Swaps in a nanobody against a GntR family regulator

The surface this nanobody covers is a patch of helices and adjoining loops, mixing hydrophobic and charged side chains, on a GntR family regulatory protein from Micromonospora pallida (possibly one domain of it). All structures and binding outcomes here are computed rather than measured.

Target sequence: MIGDAEPTGVLTMPTAQPSFRLIVDEIVEKIRTGDLKPGDKLPSTSQLASAYGVSNNTVYRALAILHDRNLIIGQQGRGTYVAERPAQ

Starting nanobody: EVQLQESGGGLVQAGGSLRLSCAASGSSFRYIIFGWYRQAPGKQREVVAVIDKAGDAEYVDSVKGRFTISRDNAKNTVYLQMNSLKPEDTAVYYCNVEDPLTKKVLEWGKGTLVTVSS

Predicted structure:
């Protein structure tokens, strides 16, 4: 079991979270607060990549996580939408 | 809490230049899309320019070729370089932060006055 603890005595702040995690967390929070509602259409992968200053792969990775958590759905030819039921 | 602080406004002669700055405090992830808006006396607040984190910018037609928006992501600061200023550019200039997911303005600055004399 022994997990490594953060060093003590010299405060070394962790680097920023991976960009895909930050995007996931932002969308999850907005769904939780109702700022993104079931049925809302998300911007495209390329629009999100440009807005957040990240690669298309980073956005794809974030969207895959959200999809696996049943927070968003893809509709072929129509884009990506916030899912209708609360996610876990 | 996000706070936006504009600076660089003032009185300038027509044909002159000014550079506005807007510093944002708080979490850097929330500063996705910066914008500059302006409000002239008796008029509605209108968009001037917006810029995303990739540096892609859009401008209202009346300022294209004269104004340049830029940002320093490390400093969470957005700039507006205003060249070839005209009296009709006189306004209070506001910066803001917009959310690309919801299209809402998350925060407005308090504004900085730009006066262009003839």
């Amino acid at each position: 079991m022994i997990g490594d603890a953060e060093p003590t005595g010299v405060l070394t702040m962790p680097t920023a979270q991976p960009s895909f995690r930050l995007i996931v967390d932002e969308i999850v929070e907005k769904i939780r607060t109702g700022d993104l509602k079931p049925g809302d259409k998300l911007p495209s992968t390329s629009q999100l990549a440009s807005a957040y200053g990240v690669s298309n792969n980073t956005v794809y990775r974030a969207l895959a996580i959200l999809h696996d958590r049943n927070l968003i759905i893809g509709q072929q030819g129509r884009g990506t939408y916030v899912a209708e039921r609360p996610a876990q | 809490e996000v706070q936006l602080q504009e600076s660089g406004g003032g009185l300038v002669q027509a044909g002159g230049s000014l550079r506005l700055s807007c510093a944002a405090s708080g979490s850097s992830f929330r500063y996705i899309i910066f914008g500059w808006y302006r409000q002239a006396p008796g008029k509605q607040r209108e968009v001037v320019a917006v810029i995303d984190k990739a540096g892609d910018a859009e401008y209202v037609d009346s300022v294209k070729g004269r104004f340049t928006i830029s940002r320093d992501n490390a400093k969470n600061t957005v700039y507006l370089q205003m060249n070839s200023l005209k009296p009709e550019d006189t306004a209070v200039y506001y910066c803001n932060v917009e959310d690309p997911l919801t299209k809402k303005v998350l925060e407005w600055g308090k504004g900085t006055l730009v006066t262009v004399s003839s």

Numbering is sequential along each chain, with no antibody scheme. Initially, the binder's CDR1 lies against target residues including Glu26 and Tyr52, CDR2 meets Ser50 to Tyr52, and CDR3 reaches Ile27, Lys30 and Leu36. Each variant is built on and compared with the current lead, the best design so far.

How does E58K affect the predicted favourability of binding?

Result: It goes up, and this variant becomes the current lead. Neither side chain at this CDR2 position touches the target steadily, so the contacts offer no direct explanation. Elsewhere, binder Ile33 gains contact with target Ala51, while binder Phe29 leaves target Ile23.

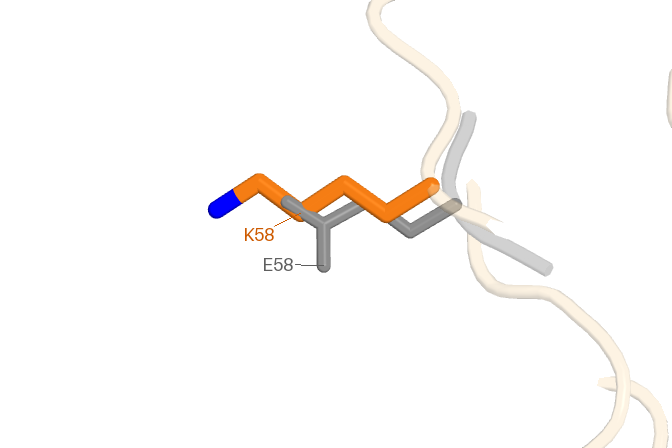
E58K has no target residue close enough to draw; close-ups show old side chains gray, new ones orange and target residues blue. The close-ups each come from a single predicted structure, whose polar contacts are dashed; the discussion ignores those that don't recur across predictions.

Is I32V/D99Q/L101Y predicted to improve binding, or to be a liability?

Result: It is a serious liability, leaving no reliable pose. In the lead, CDR1's Ile32 rests on target Ala51 and Tyr52. In CDR3, Asp99 forms a salt bridge with target Lys30, despite the nearby negative Glu26, and Leu101 meets target Ile27 and Lys30. Lost charge or added bulk could be responsible.

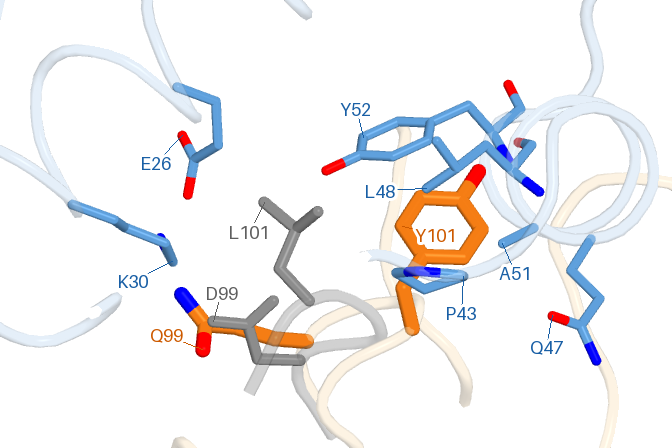
L101Y and D99Q, overlaid on the earlier pose, near target Glu26, Lys30 and Tyr52.

Might F29V/T102S make this a weaker binder in the model?

Result: Yes, far weaker, with no dependable placement. The lead's Phe29 touches target Glu26, and its Thr102 touches target Lys30, Asp35 and Leu36. Both swaps shrink side chains, possibly sacrificing packing.

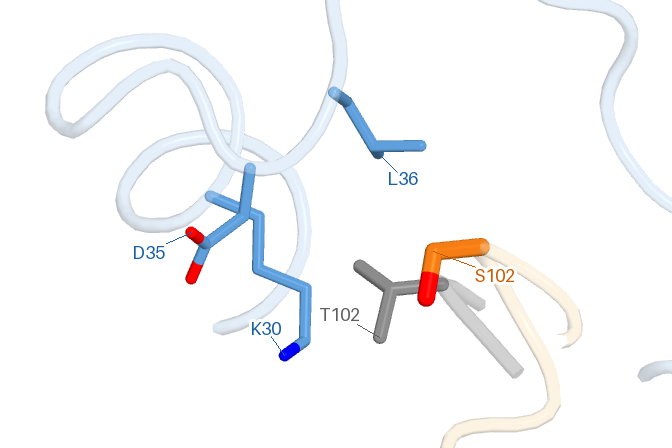
T102S beside target Lys30, Asp35 and Leu36.

True or false: D52L/K53I/K103G is predicted to outperform the current lead.

Result: False, it falls far short and finds no convincing pose. The lead's Asp52 hydrogen-bonds to target Ser50, which leucine's side chain cannot do. Its Lys53 makes a backbone hydrogen bond with target Ala51 and leans on Tyr52, while its Lys103 only grazes target Pro43. No single swap can be blamed.

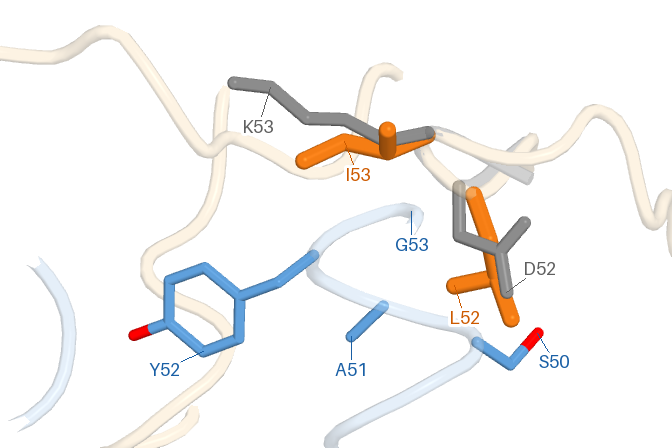
K53I and D52L, overlaid on the earlier pose, beside target Ser50 to Gly53.

If you tried D52H/K53M, what prediction would you anticipate?

Result: A steep decline, with the binder's placement uncertain. Histidine can hydrogen-bond, but its ring may fit poorly where Asp52 meets target Ser50 and Ala51. Methionine's share is unknown.

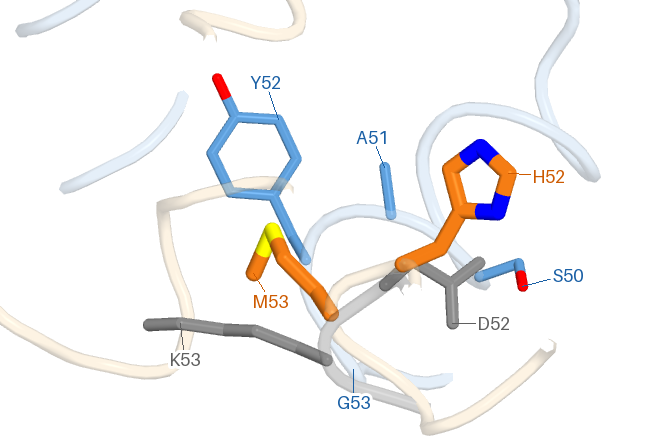
D52H and K53M, overlaid on the earlier pose, beside target Ser50 to Gly53.

What does I32Y/L101D/T102M do to the computed favourability of binding?

Result: It drops sharply, and no credible pose emerges. Aspartate brings negative charge to where Leu101 contacts the target's hydrophobic Ile27, close to Glu26, plausibly a poor match. The larger side chains at binder positions 32 and 102 could also crowd the interface.

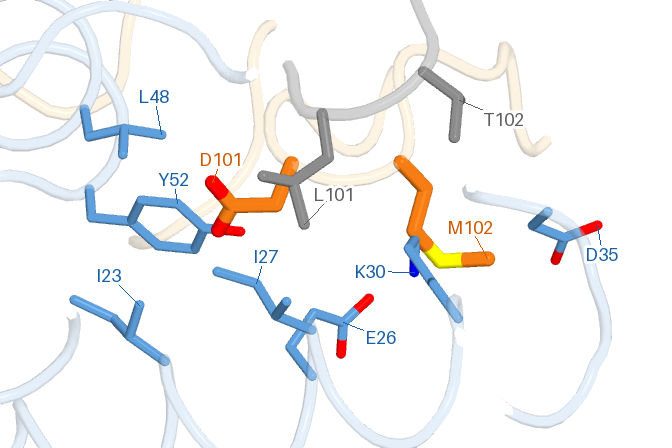
L101D and T102M, overlaid on the earlier pose, near target Glu26, Ile27, Lys30 and Asp35.

Does D52Y/K53T help predicted binding, or hurt it?

Result: It hurts badly, leaving the pose unresolved. Tyrosine may be too large for Asp52's place beside target Ala51, and threonine offers less reach toward target Tyr52 than lysine.

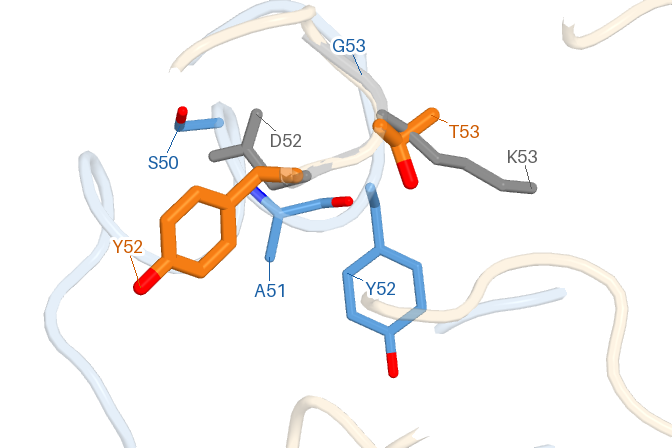
K53T and D52Y, overlaid on the earlier pose, beside target Ser50 to Gly53.

Would F29Y/D99N/L101F weaken the modelled binding?

Result: Yes, greatly, and the model cannot place the binder reliably. Asparagine keeps Asp99's shape but lacks the charge for pairing with target Lys30. The other swaps add a hydroxyl near target Glu26 and a ring near Ile27, so the cause stays open.

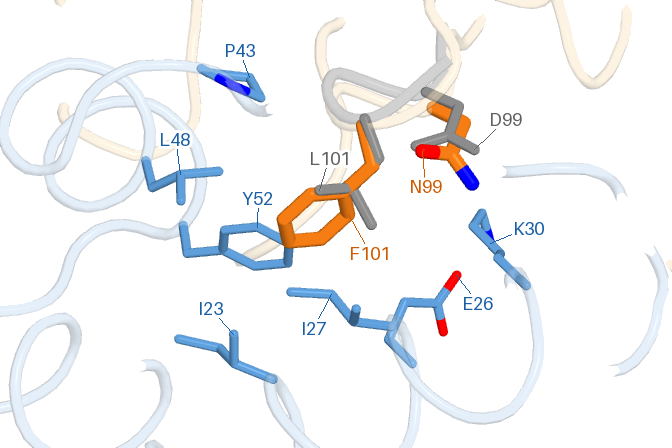
L101F and D99N, overlaid on the earlier pose, near target Glu26, Ile27 and Lys30.

True or false: K53V would beat the current lead in predicted binding.

Result: False, it does far worse, with no trustworthy pose. Valine retains the backbone groups for bonding to target Ala51, so this lead may depend on lysine's long chain resting against target Tyr52.

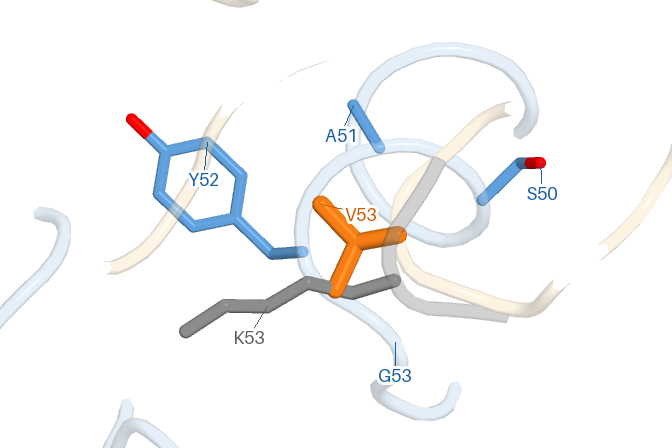
K53V beside target Ser50 to Gly53.

What would you expect the model to predict for D52V/K53V/L101I?

Result: An improvement, and all three swaps enter the current lead. The pose shifts. Binder Val52 touches target Ala51 without the old hydrogen bond to Ser50, and Val53 keeps lysine's contacts. Binder Ile101 adds target Glu26, Leu36 and Tyr52 to leucine's Ile27 and Lys30.

The binder's Tyr31 now meets target Leu22 and Glu26, and its Ala54 meets Pro18, while its Phe29 and Ile32 lose their contacts. Since K53V alone fares badly, its effect appears to depend on the accompanying swaps.

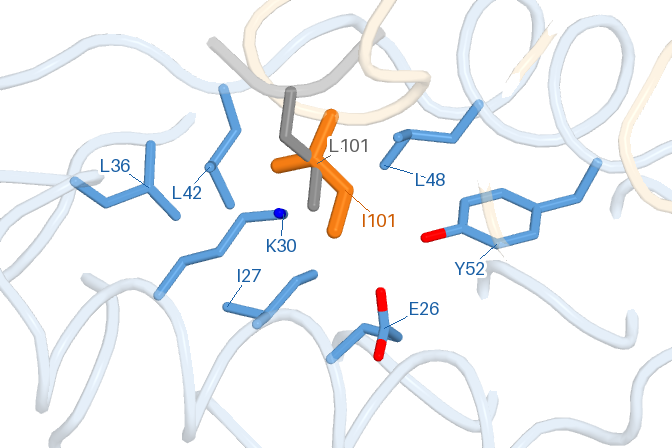
L101I among target Glu26, Ile27, Lys30, Leu36 and Tyr52.

How does predicted binding respond to Y31L/I33Y/V53I?

Result: It becomes much less favourable, with no settled pose. Leucine removes the Tyr31 ring lying on target Leu22 and Glu26. The other swaps enlarge binder Ile33 and Val53, both beside target Ala51, where room may be limited.

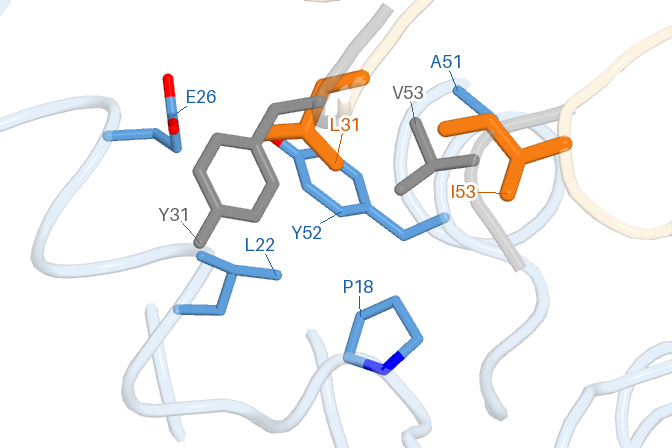
Y31L and V53I near target Leu22, Glu26, Ala51 and Tyr52.

Is V53T/D56E an asset or a liability for modelled binding?

Result: A major liability. The pose shifts, and binder Thr53 merely brushes target Ala51, losing valine's backbone bond and its packing on Tyr52. Binder Glu56, like the aspartate before it, makes only glancing contact, and Thr102 leaves target Leu36. Threonine resembles valine in shape, so its polarity may be the problem, though D56E could contribute.

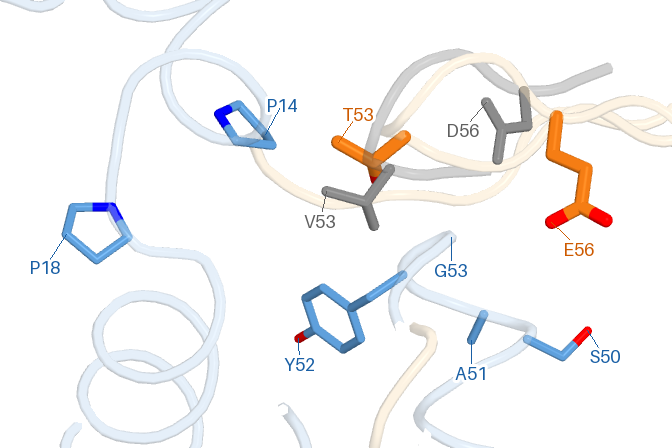
V53T and D56E near target Ser50 to Gly53.

Might A54Q give a weaker binder, as computed?

Result: Yes, weaker, though not drastically. Binder Gln54 keeps alanine's backbone bond to target Tyr52 and its contact with Gly53, but packs against Tyr52 instead of Pro18. A small side chain seems to fit better beside that proline.

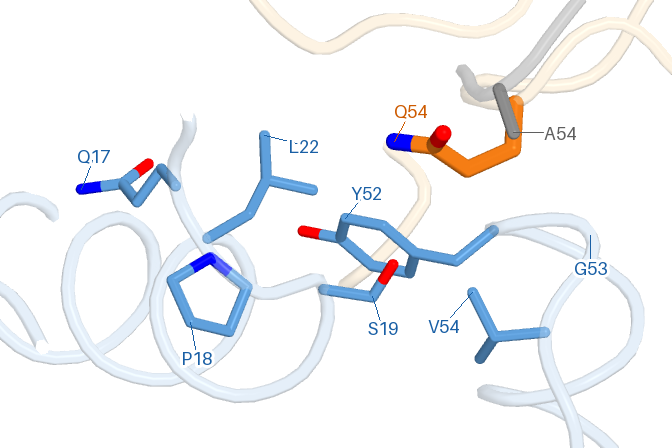
A54Q near target Pro18, Tyr52 and Gly53.

True or false: V52L is expected to outperform the current lead.

Result: False, it trails by a wide margin. Leucine still touches target Ala51, but the pose moves. Binder Ile33 loses Ala51, and binder Ala54 loses both Pro18 and its backbone bond to target Tyr52. The extra length probably displaces these neighbours.

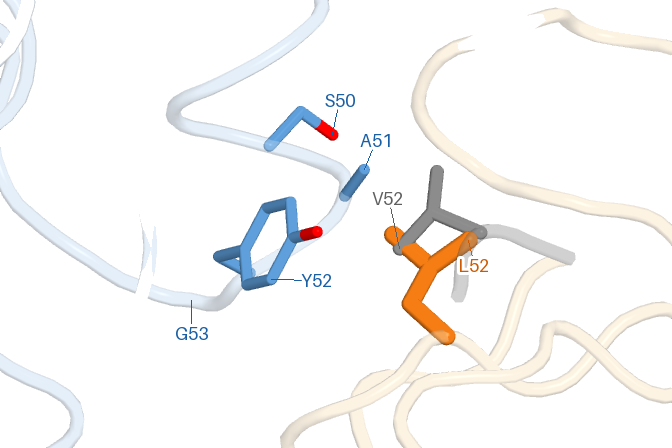
V52L beside target Ser50 to Gly53.

If you made I101L, what predicted outcome would you anticipate?

Result: A large decline, with no secure pose. Restoring leucine changes only the branching of the side chain that meets target Glu26, Ile27, Lys30, Leu36 and Tyr52. Isoleucine's shape thus seems essential alongside binder Val52 and Val53, although leucine holds a pose in the earlier leads.

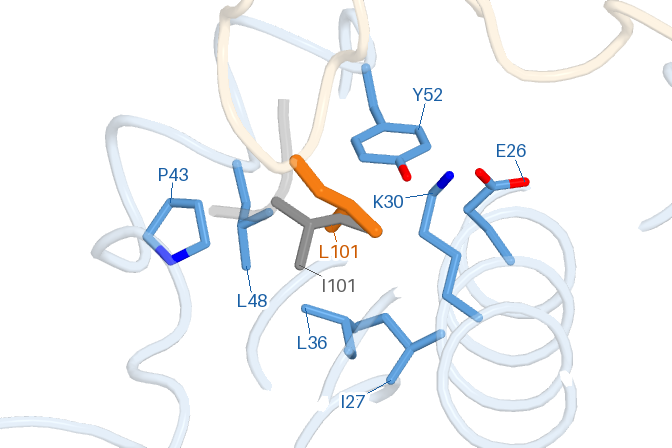
I101L among target Glu26, Ile27, Lys30, Leu36 and Tyr52.

How is the predicted favourability of binding affected by S28K/F29V?

Result: It rises, and both swaps join the current lead. In CDR1, Lys28 forms a salt bridge with target Asp35, where serine has no steady contact. That is the likely reason, though neither swap is tested alone. Binder Phe29 has already left the interface and valine also stays clear, which may explain why F29V is tolerated here.

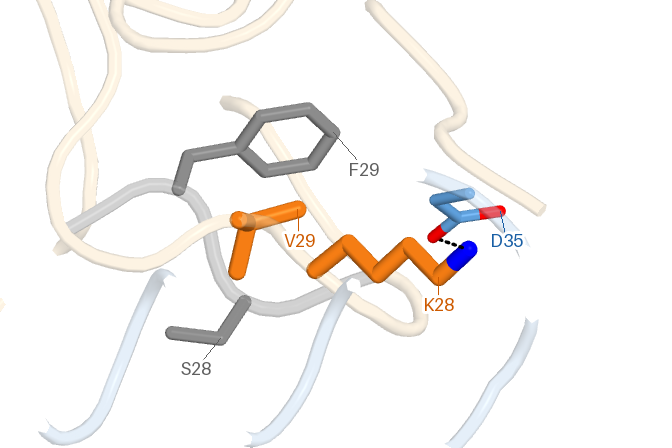
S28K and F29V with target Asp35.

The best design overall carries S28K/F29V/D52V/K53V/E58K/L101I. It is predicted to bind far better than the start, with moderate confidence in its interface.

Final nanobody: EVQLQESGGGLVQAGGSLRLSCAASGSKVRYIIFGWYRQAPGKQREVVAVIVVAGDAKYVDSVKGRFTISRDNAKNTVYLQMNSLKPEDTAVYYCNVEDPITKKVLEWGKGTLVTVSS

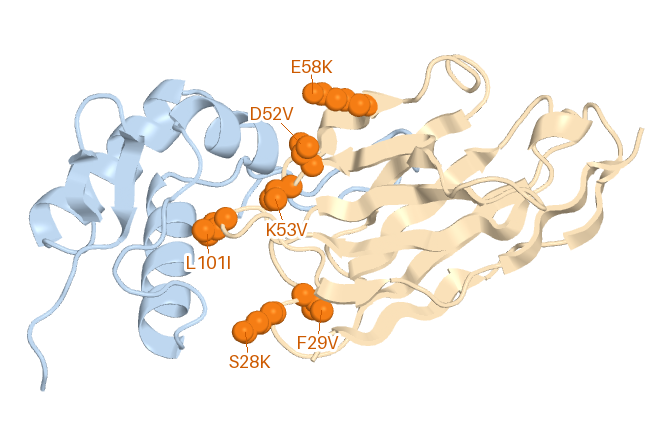
The final complex, target pale blue and binder pale orange, with side chains that differ from the start as orange spheres.

For this target, the predictions favor isoleucine at binder position 101, against target Ile27, Leu36 and Tyr52, combined with compact hydrophobic CDR2 residues: Val52, Val53 and Ala54. The last two make backbone bonds to target Ala51 and Tyr52. Binder Tyr31, Ile33 and Pro100 add packing, while Asp99 and Lys28 supply opposite charges for target Lys30 and Asp35, though none of these is tested individually. Lysine is favored over glutamate at binder position 58, for unclear reasons.

The predictions argue against larger side chains at binder positions 52 and 54, leucine at 101 in the final pose and, less certainly, threonine at 53 or an uncharged residue at 99. They also caution against taking Val53 without its companion swaps.